The target is ribosomal RNA large subunit methyltransferase H from the Terrabacteria group, possibly a single domain of it: MQLILLAVGRLKERYWREAQAEYAKRLSGTVQLEIREVEDEPAPDSASDAQRLAALDREASRLERHLRDRDGLVVLDIAGRMLSSEQWSGEYTRLLQSGFGRLVFIVGGSYGLHPRLLARADLRWSFGPATFPHQLARIMVLEQIYRGIRIASGAPYHK

The starting design is an 82-residue minibinder: GEERRAYIAMRKELLEILKENLPREEFERRMAEKRAEAAADPLAMKAFEHADFHARLLRPIGGEPPSIRIELLLRVLDEMDQ

In silico complex, binder last:
Amino acid sequence: MQLILLAVGRLKERYWREAQAEYAKRLSGTVQLEIREVEDEPAPDSASDAQRLAALDREASRLERHLRDRDGLVVLDIAGRMLSSEQWSGEYTRLLQSGFGRLVFIVGGSYGLHPRLLARADLRWSFGPATFPHQLARIMVLEQIYRGIRIASGAPYHK
Amino acid sequence: GEERRAYIAMRKELLEILKENLPREEFERRMAEKRAEAAADPLAMKAFEHADFHARLLRPIGGEPPSIRIELLLRVLDEMDQ
């Protein structure tokens, strides 16, 4: 199964980039993982709701160019389901058995994702309330993908 | 707000416990102790539950070093919270 991590923006700090590279290396022996980034749309903190939505719309258009009709979409959404690693492993297994050509994990920028991408999701996945930096969220997705595969293969994750 | 500050403080405490790389049984004991300390204050309890969820997502799978280095993560989070 091909996995794509599709994220808005770049990892700005060396330690985030190094963490991402480590997970890509760990996963390369088990799945085909590709990491893709699209340019974010900066908006000032004073931006209106309409201005924020317009920025999200432009980001969504960039993200959508990477999507195909038969993709399974897992989107990061603060209002989504908070899952333990075991629960996530179960959802991952279900998605693999659902006939998708690829699984695409979508991680938004600071303002999240446009509602139309949330509406398309096959799983809306949450890491809890919004005090979590979006760059850390990207790394957490990679950690949970790795952990979910390990659990699904019967690895002893409880130790 | 107040909830954010409580979460950040509790997250730091729980990530420090995570850094000790304790066996599962001892980790669970330490987390139960922190939960008990938080139980009398609804704000502290909410912060604990949220931080506990995150700590468990980051706790290393047995037999492996942590994928993300917890001491580095603590420094990065401290810088971002300033």

The site combines target helices and loops. On the binder's third helix, Phe53, Leu57 and Leu58 cover a hydrophobic patch formed by target Met82, Leu83, Phe127 and Met140. The following binder loop passes target Arg147 and Arg150, and the fourth helix lies against target Tyr15, Trp16, Tyr23 and Leu136.

All structures and outcomes here come from computation, not from experiments. Each mutant is built on and compared with the baseline, the best design so far. Substituted residues always belong to the binder, and the partners they contact belong to the target.

The first mutant changes phenylalanine 53 to valine and glutamate 64 to tyrosine. Phe53 rests on target Met82, Leu83 and Phe127, while Glu64 hydrogen-bonds to Tyr146 and forms a salt bridge with Arg150. The modelled interaction gets much weaker. No reliable pose emerges, but a smaller hydrophobic side chain and a lost charge pair could each contribute.

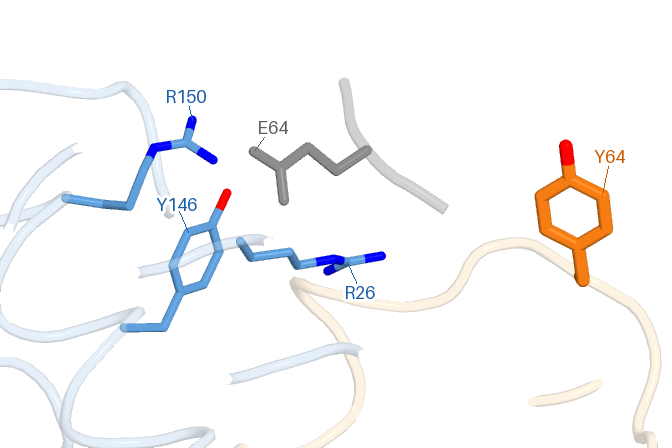
Glutamate 64 to tyrosine, laid onto the earlier pose, with the old side chain gray, the new one orange, and target Arg26, Tyr146 and Arg150 blue. These views use one predicted model apiece and draw its polar contacts as dashes; the text goes by what most predictions agree on, which may be fewer bonds.

Next come isoleucine 61 to aspartate and serine 67 to tyrosine. Ile61 lies against target Arg147, Arg150 and Tyr157, and Ser67 touches Tyr23 and hydrogen-bonds to Arg26 and Glu143. This mutant is predicted to bind worse. Its placement is uncertain; aspartate may give up useful nonpolar contact, or tyrosine may be too large for the serine's place.

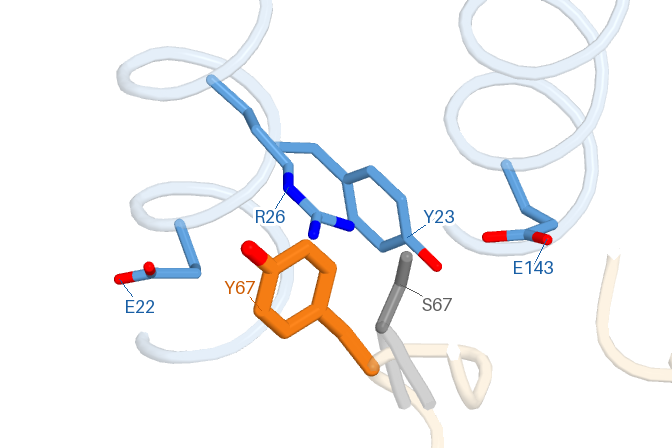
Serine 67 to tyrosine, with target Glu22, Tyr23, Arg26 and Glu143.

Leucine 57 to asparagine is paired with glutamate 64 to isoleucine. Leu57 contacts target Phe127, Met140 and Gln144, and its backbone hydrogen-bonds to Gln144 and Arg147; Glu64 engages Tyr146 and Arg150. The pair is predicted to be very harmful. The complex cannot be modelled confidently, but both substitutions look mismatched, putting a polar group on a hydrophobic patch and a hydrocarbon beside a charge.

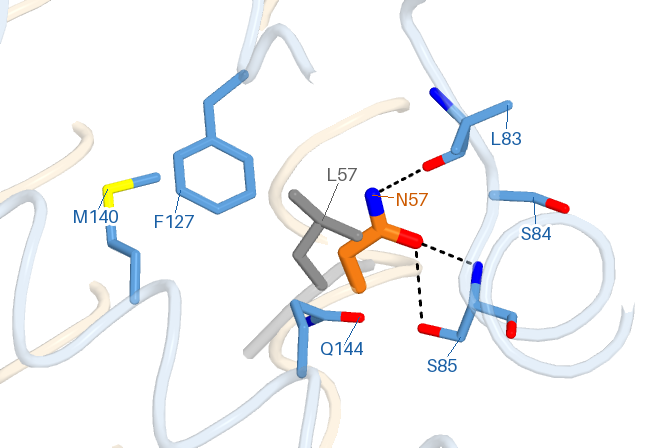
Leucine 57 to asparagine, with target Leu83, Phe127, Met140 and Gln144.

Another mutant takes leucine 57 to phenylalanine and isoleucine 61 to alanine. Leu57 sits on target Phe127, Met140 and Gln144, and Ile61 on Arg147, Arg150 and Tyr157. The modelled interaction gets weaker. Phe57 keeps the leucine's partners, whereas Ala61 reaches only Tyr157. Lost packing along the two arginines is a plausible cost, although the ring may also fit less well.

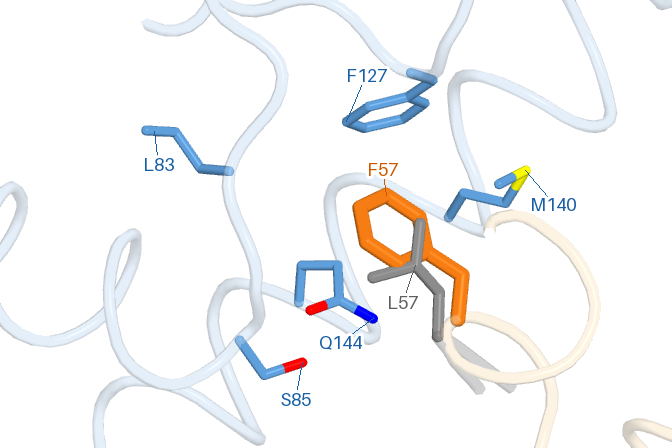
Leucine 57 to phenylalanine, beside target Phe127, Met140 and Gln144.

Glycine 62 to aspartate and isoleucine 68 to phenylalanine alter two peripheral residues. Gly62 grazes target Arg150, Pro156, Tyr157 and Lys159, and Ile68 just reaches Tyr23 and Ile139. The substitutions are predicted to be harmless but bring no clear gain, so the baseline stays. Phe68 now leans on target Tyr23, while binder Arg24 and Arg59 lose contacts with target His158 and Lys159. These effects may cancel.

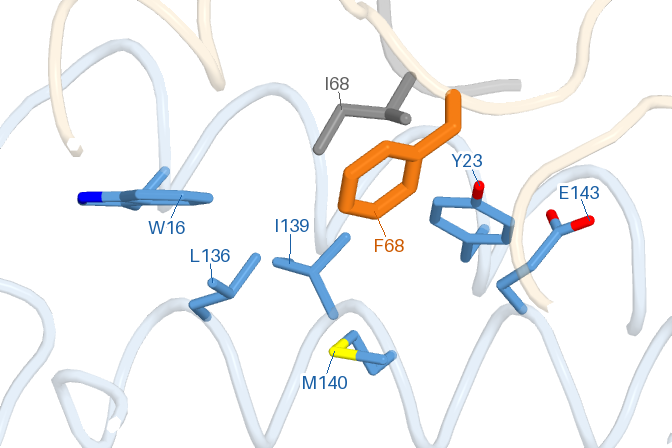
Isoleucine 68 to phenylalanine, with target Trp16, Tyr23 and Ile139.

The next mutant combines histidine 54 to asparagine, arginine 59 to glutamate and arginine 69 to glutamine. His54 hydrogen-bonds to the backbone of target Phe127 and touches Phe132. Arg59 bonds to the Lys159 backbone and, through its own backbone, to Arg147, while Arg69 has no steady partner. The modelled interaction gets stronger, and all three substitutions enter the baseline.

Gln69 settles against target Ile139, Met140 and Glu143 and hydrogen-bonds to the Ile139 backbone. Glu59 keeps the Arg147 bond and meets Tyr157 and His158, while Asn54 makes only glancing contact. The new packing may help, as may removing positive charge near a basic surface, but the contributions cannot be separated.

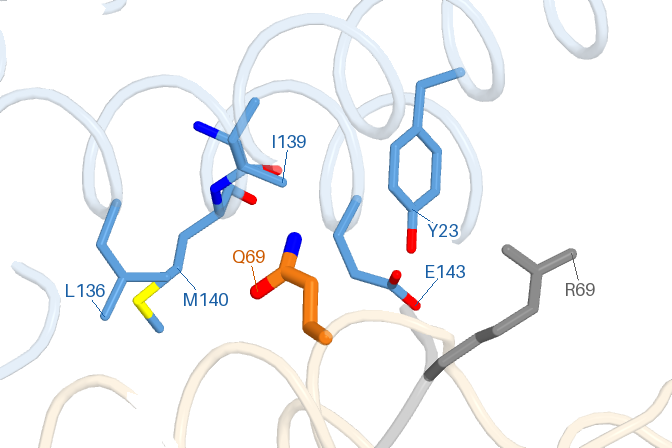
Arginine 69 to glutamine, with the old binder laid onto the new pose, near target Ile139, Met140 and Glu143.

Tyrosine 7 to phenylalanine comes with histidine 50 to asparagine. The old residues touch neighbours in a target loop, Ala130 and Pro129 respectively. The mutant is predicted to bind better, and both substitutions are carried forward. Asn50 takes up Ala130, and Phe7 has no steady contact. Binder Arg11 gains a hydrogen bond to the target Thr131 backbone, and binder Phe53 reaches target Gly128, suggesting a better seat along this loop.

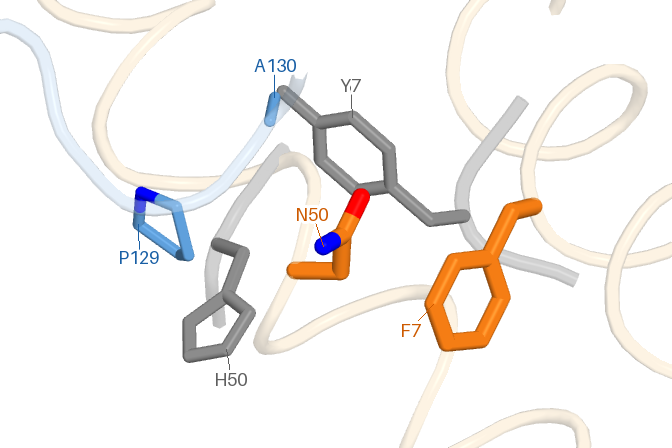
Histidine 50 to asparagine and tyrosine 7 to phenylalanine, with target Pro129 and Ala130.

Now consider asparagine 50 to leucine with leucine 58 to tryptophan. Asn50 touches target Ala130; Leu58 contacts Met140 and Glu143, and its backbone bonds to Arg147. Predicted binding is far worse. Leu50 moves to Pro129, and Trp58 keeps both packing partners but loses the Arg147 bond. Hydrogen bonds to the target backbone at Phe127 and Thr131 also disappear, perhaps because the bulky ring displaces the helix.

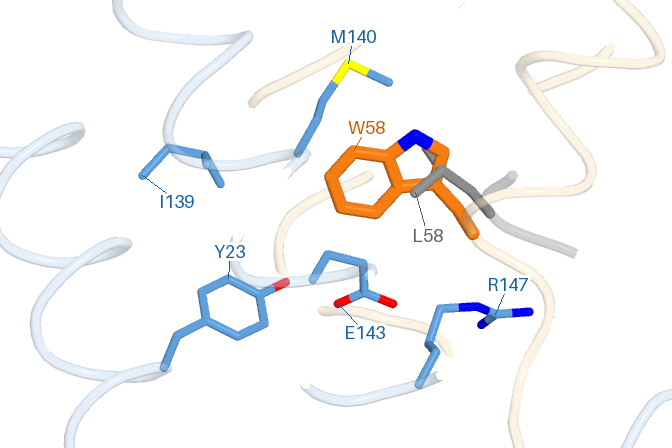
Leucine 58 to tryptophan, with target Met140, Glu143 and Arg147.

Leucine 58 to glutamate is tried alongside glycine 62 to glutamine. Leu58 lies on target Met140 and Glu143, while Gly62 only brushes Pro156. The modelled interaction weakens sharply. Glu58 retains just a faint contact with Arg147, and Gln62 adds little. A carboxylate probably suits neither the nonpolar methionine nor the like-charged glutamate.

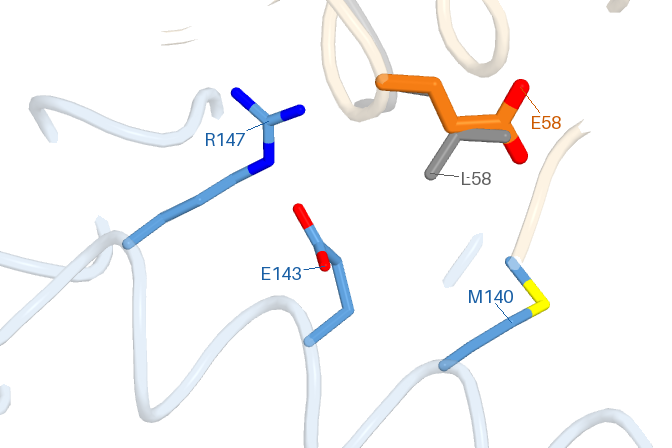
Leucine 58 to glutamate, with target Met140, Glu143 and Arg147.

The following mutant changes arginine 24 to phenylalanine and isoleucine 61 to glutamate. In this baseline, Arg24 skims target Glu86, Tyr157 and His158, and Ile61 rests on Arg147. The combination is predicted to be very harmful, and there is no dependable pose to explain why. Both mutants with an acid at position 61 fare badly, hinting that nonpolar packing matters more here than charge, though each carries a second substitution.

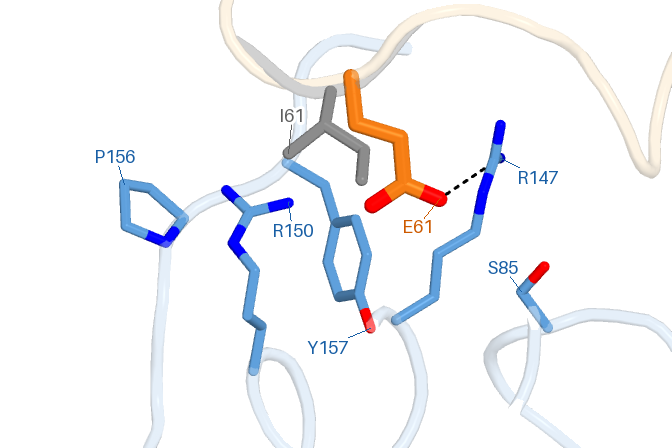
Isoleucine 61 to glutamate, with target Arg147, Arg150 and Tyr157.

Glutamate 64 to arginine accompanies leucine 72 to valine. Glu64 bonds to target Tyr146 and pairs with Arg150, and Leu72 contacts Tyr15 and Leu136. This mutant is predicted to bind much worse. Arg64 still hydrogen-bonds to Tyr146 but brings positive charge close to target Arg26 and Arg150, so repulsion probably replaces attraction. The shorter Val72 also loses Leu136.

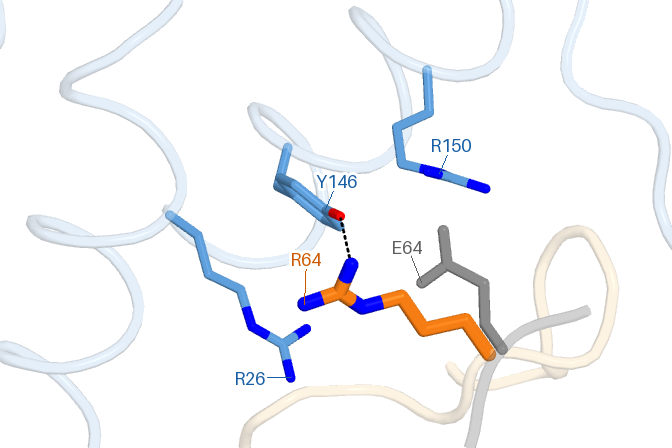
Glutamate 64 to arginine, with target Arg26, Tyr146 and Arg150.

On the fourth helix, arginine 75 to histidine joins valine 76 to serine. Arg75 lies against target Tyr15, and Val76 against Pro133 and Leu136. The result is a weaker modelled interaction. His75 keeps the Tyr15 contact and adds a hydrogen bond, but Ser76 scarcely reaches its neighbours, making lost hydrophobic packing the likelier cause.

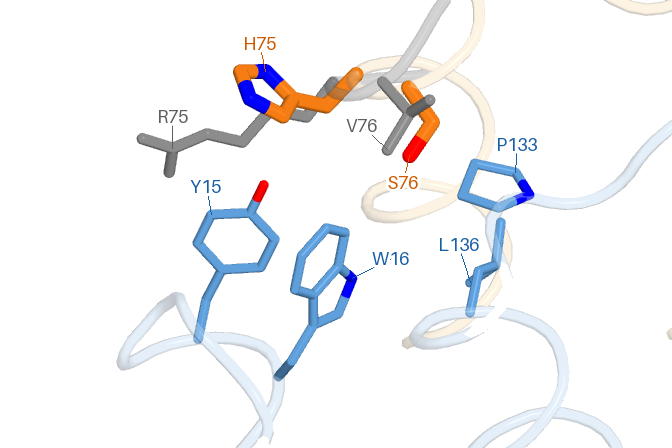
Valine 76 to serine and arginine 75 to histidine, with target Tyr15, Trp16, Pro133 and Leu136.

Three substitutions come together next: arginine 24 to glutamate, asparagine 54 to phenylalanine and leucine 57 to arginine. Arg24 makes only light contacts, Asn54 bonds to the target Phe127 backbone and touches Ala130, and Leu57 covers Ser84, Phe127 and Gln144. The modelled interaction gets far weaker. The binder shifts, with Glu24 meeting Lys159 and Phe54 trading its hydrogen bond for contact with Phe132 and Met140. Arg57 leaves Phe127 and bonds to the Leu83 backbone; its charge is probably unwelcome on the hydrophobic patch.

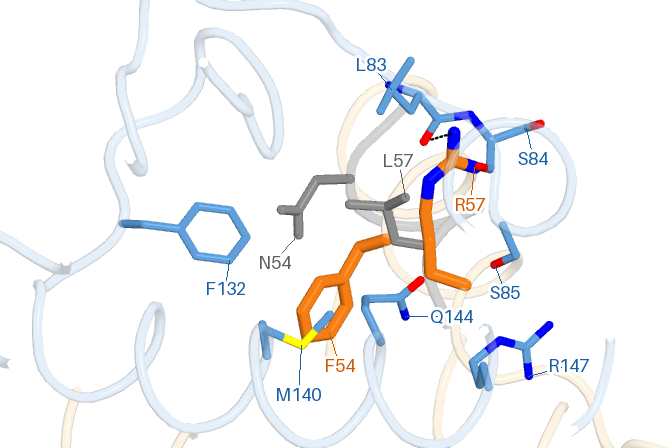
Leucine 57 to arginine and asparagine 54 to phenylalanine, with target Leu83, Phe132, Met140 and Gln144.

Another mutant carries phenylalanine 53 to serine, serine 67 to arginine and arginine 75 to tyrosine. Phe53 covers target Met82, Leu83, Phe127 and Gly128, Ser67 hydrogen-bonds to Tyr23 and Glu143, and Arg75 touches Tyr15. Together they are predicted to be highly harmful. Without a trustworthy pose, the missing ring at 53 and crowding at 67 remain only possible explanations.

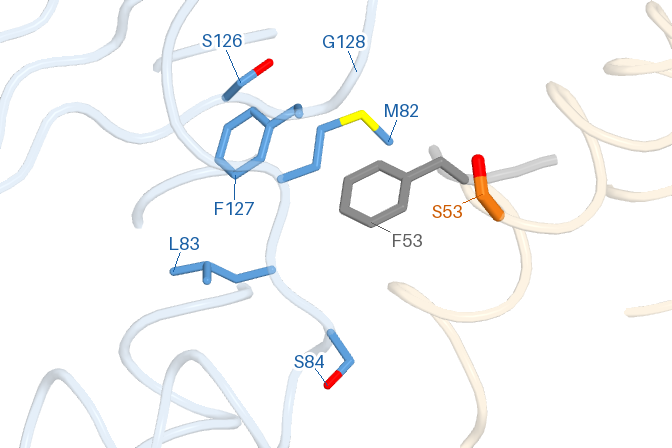
Phenylalanine 53 to serine, with target Met82, Leu83, Phe127 and Gly128.

Phenylalanine 53 to asparagine is then combined with glycine 62 to tryptophan. Phe53 has the same four partners, and Gly62 grazes target Pro156. Predicted binding becomes much worse. Trp62 gains contact with Pro156, His158 and Lys159, but Asn53 hardly reaches even Met82. Added contact at the edge apparently cannot replace the ring on the hydrophobic patch.

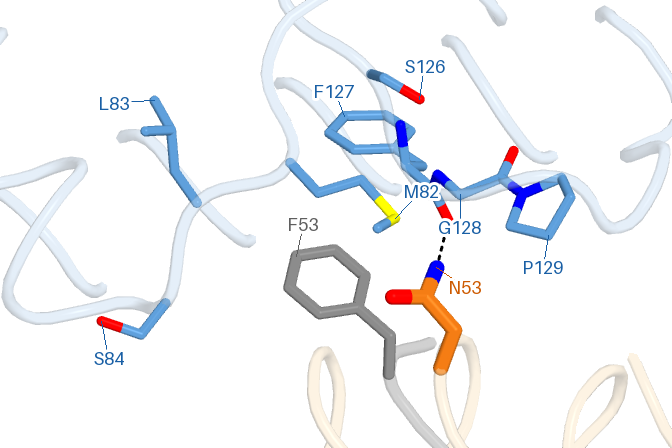
Phenylalanine 53 to asparagine, with target Met82, Leu83, Phe127 and Gly128.

Next are arginine 24 to proline and leucine 57 to methionine. Arg24 lightly touches target Glu86, Tyr157 and His158, and Leu57 sits on Ser84, Phe127 and Gln144. The mutant is predicted to bind worse. Pro24 rests on His158, and Met57 on Phe127, Met140 and Gln144, so the local contacts do not explain the result. Hydrogen bonds lost elsewhere, to target Thr131 and Arg147, may contribute.

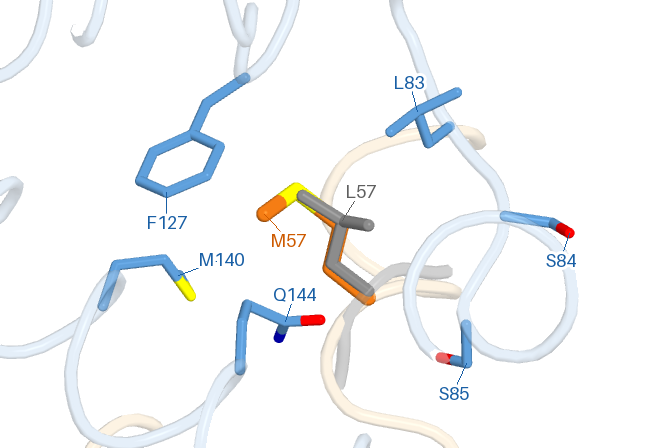
Leucine 57 to methionine, with target Ser84, Phe127, Met140 and Gln144.

Arginine 11 to phenylalanine is paired with glutamine 69 to leucine. Arg11 touches target Ala130 and bonds to the Thr131 backbone; Gln69 contacts Ile139 and Met140 and now bonds to the Leu136 backbone. The pair is predicted to be helpful and joins the baseline. Phe11 meets target Phe132, as does binder Phe7, and Leu69 lies against Ile139, Met140 and Glu143. Nonpolar packing seems to outweigh the two lost hydrogen bonds, although neither substitution is tested alone.

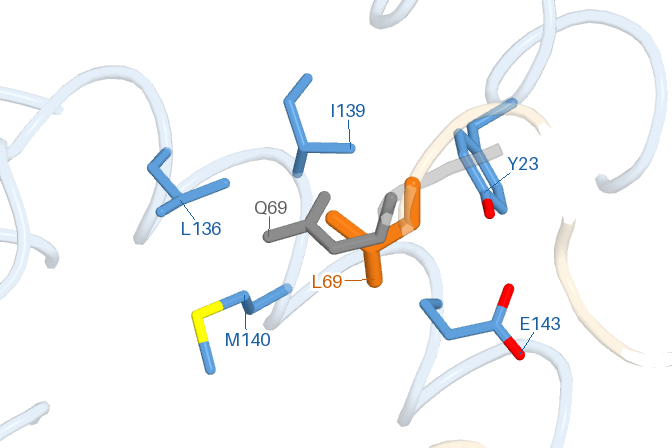
Glutamine 69 to leucine, with target Leu136, Ile139, Met140 and Glu143.

This baseline is the best design overall, and is predicted to bind far better than the start: GEERRAFIAMFKELLEILKENLPREEFERRMAEKRAEAAADPLAMKAFENADFNARLLEPIGGEPPSILIELLLRVLDEMDQ

It differs from the starting binder at Phe7, Phe11, Asn50, Asn54, Glu59 and Leu69.

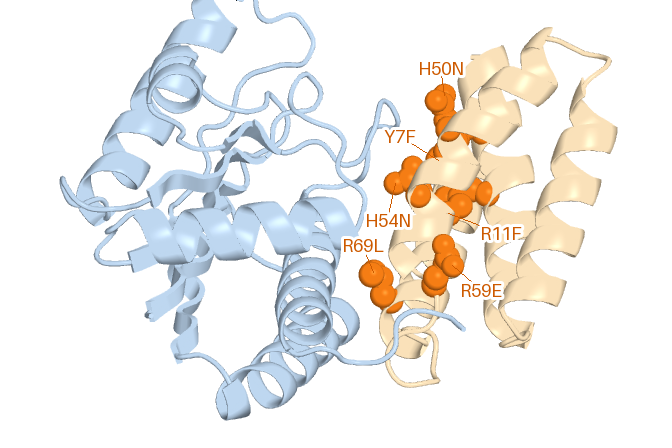
The final complex, with the target pale blue, the binder pale orange and the side chains that differ from the start as orange spheres.

Since substitutions always come in groups, preferences at single positions are inferences. The predictions favor a hydrophobic centre, with binder Phe53 on target Met82, Leu83 and Phe127, and leucines retained at 57 and 58. Around it, they favor binder Phe7 and Phe11 on target Phe132, Leu69 on target Ile139 and Met140, and Leu72 and Val76 on the target surface around Trp16.

Among polar contacts, they favor binder Asn54 bonding to the target Phe127 backbone, a small polar residue at 67, and glutamates at 59 and 64 near the target's basic residues, with nonpolar Ile61 between them. They count against shrinking 53, 61 or 76, putting polar or charged groups at 53, 57 or 58, adding bulk at 57, 58 or 67, and placing an acid at 61 or a positive charge at 64.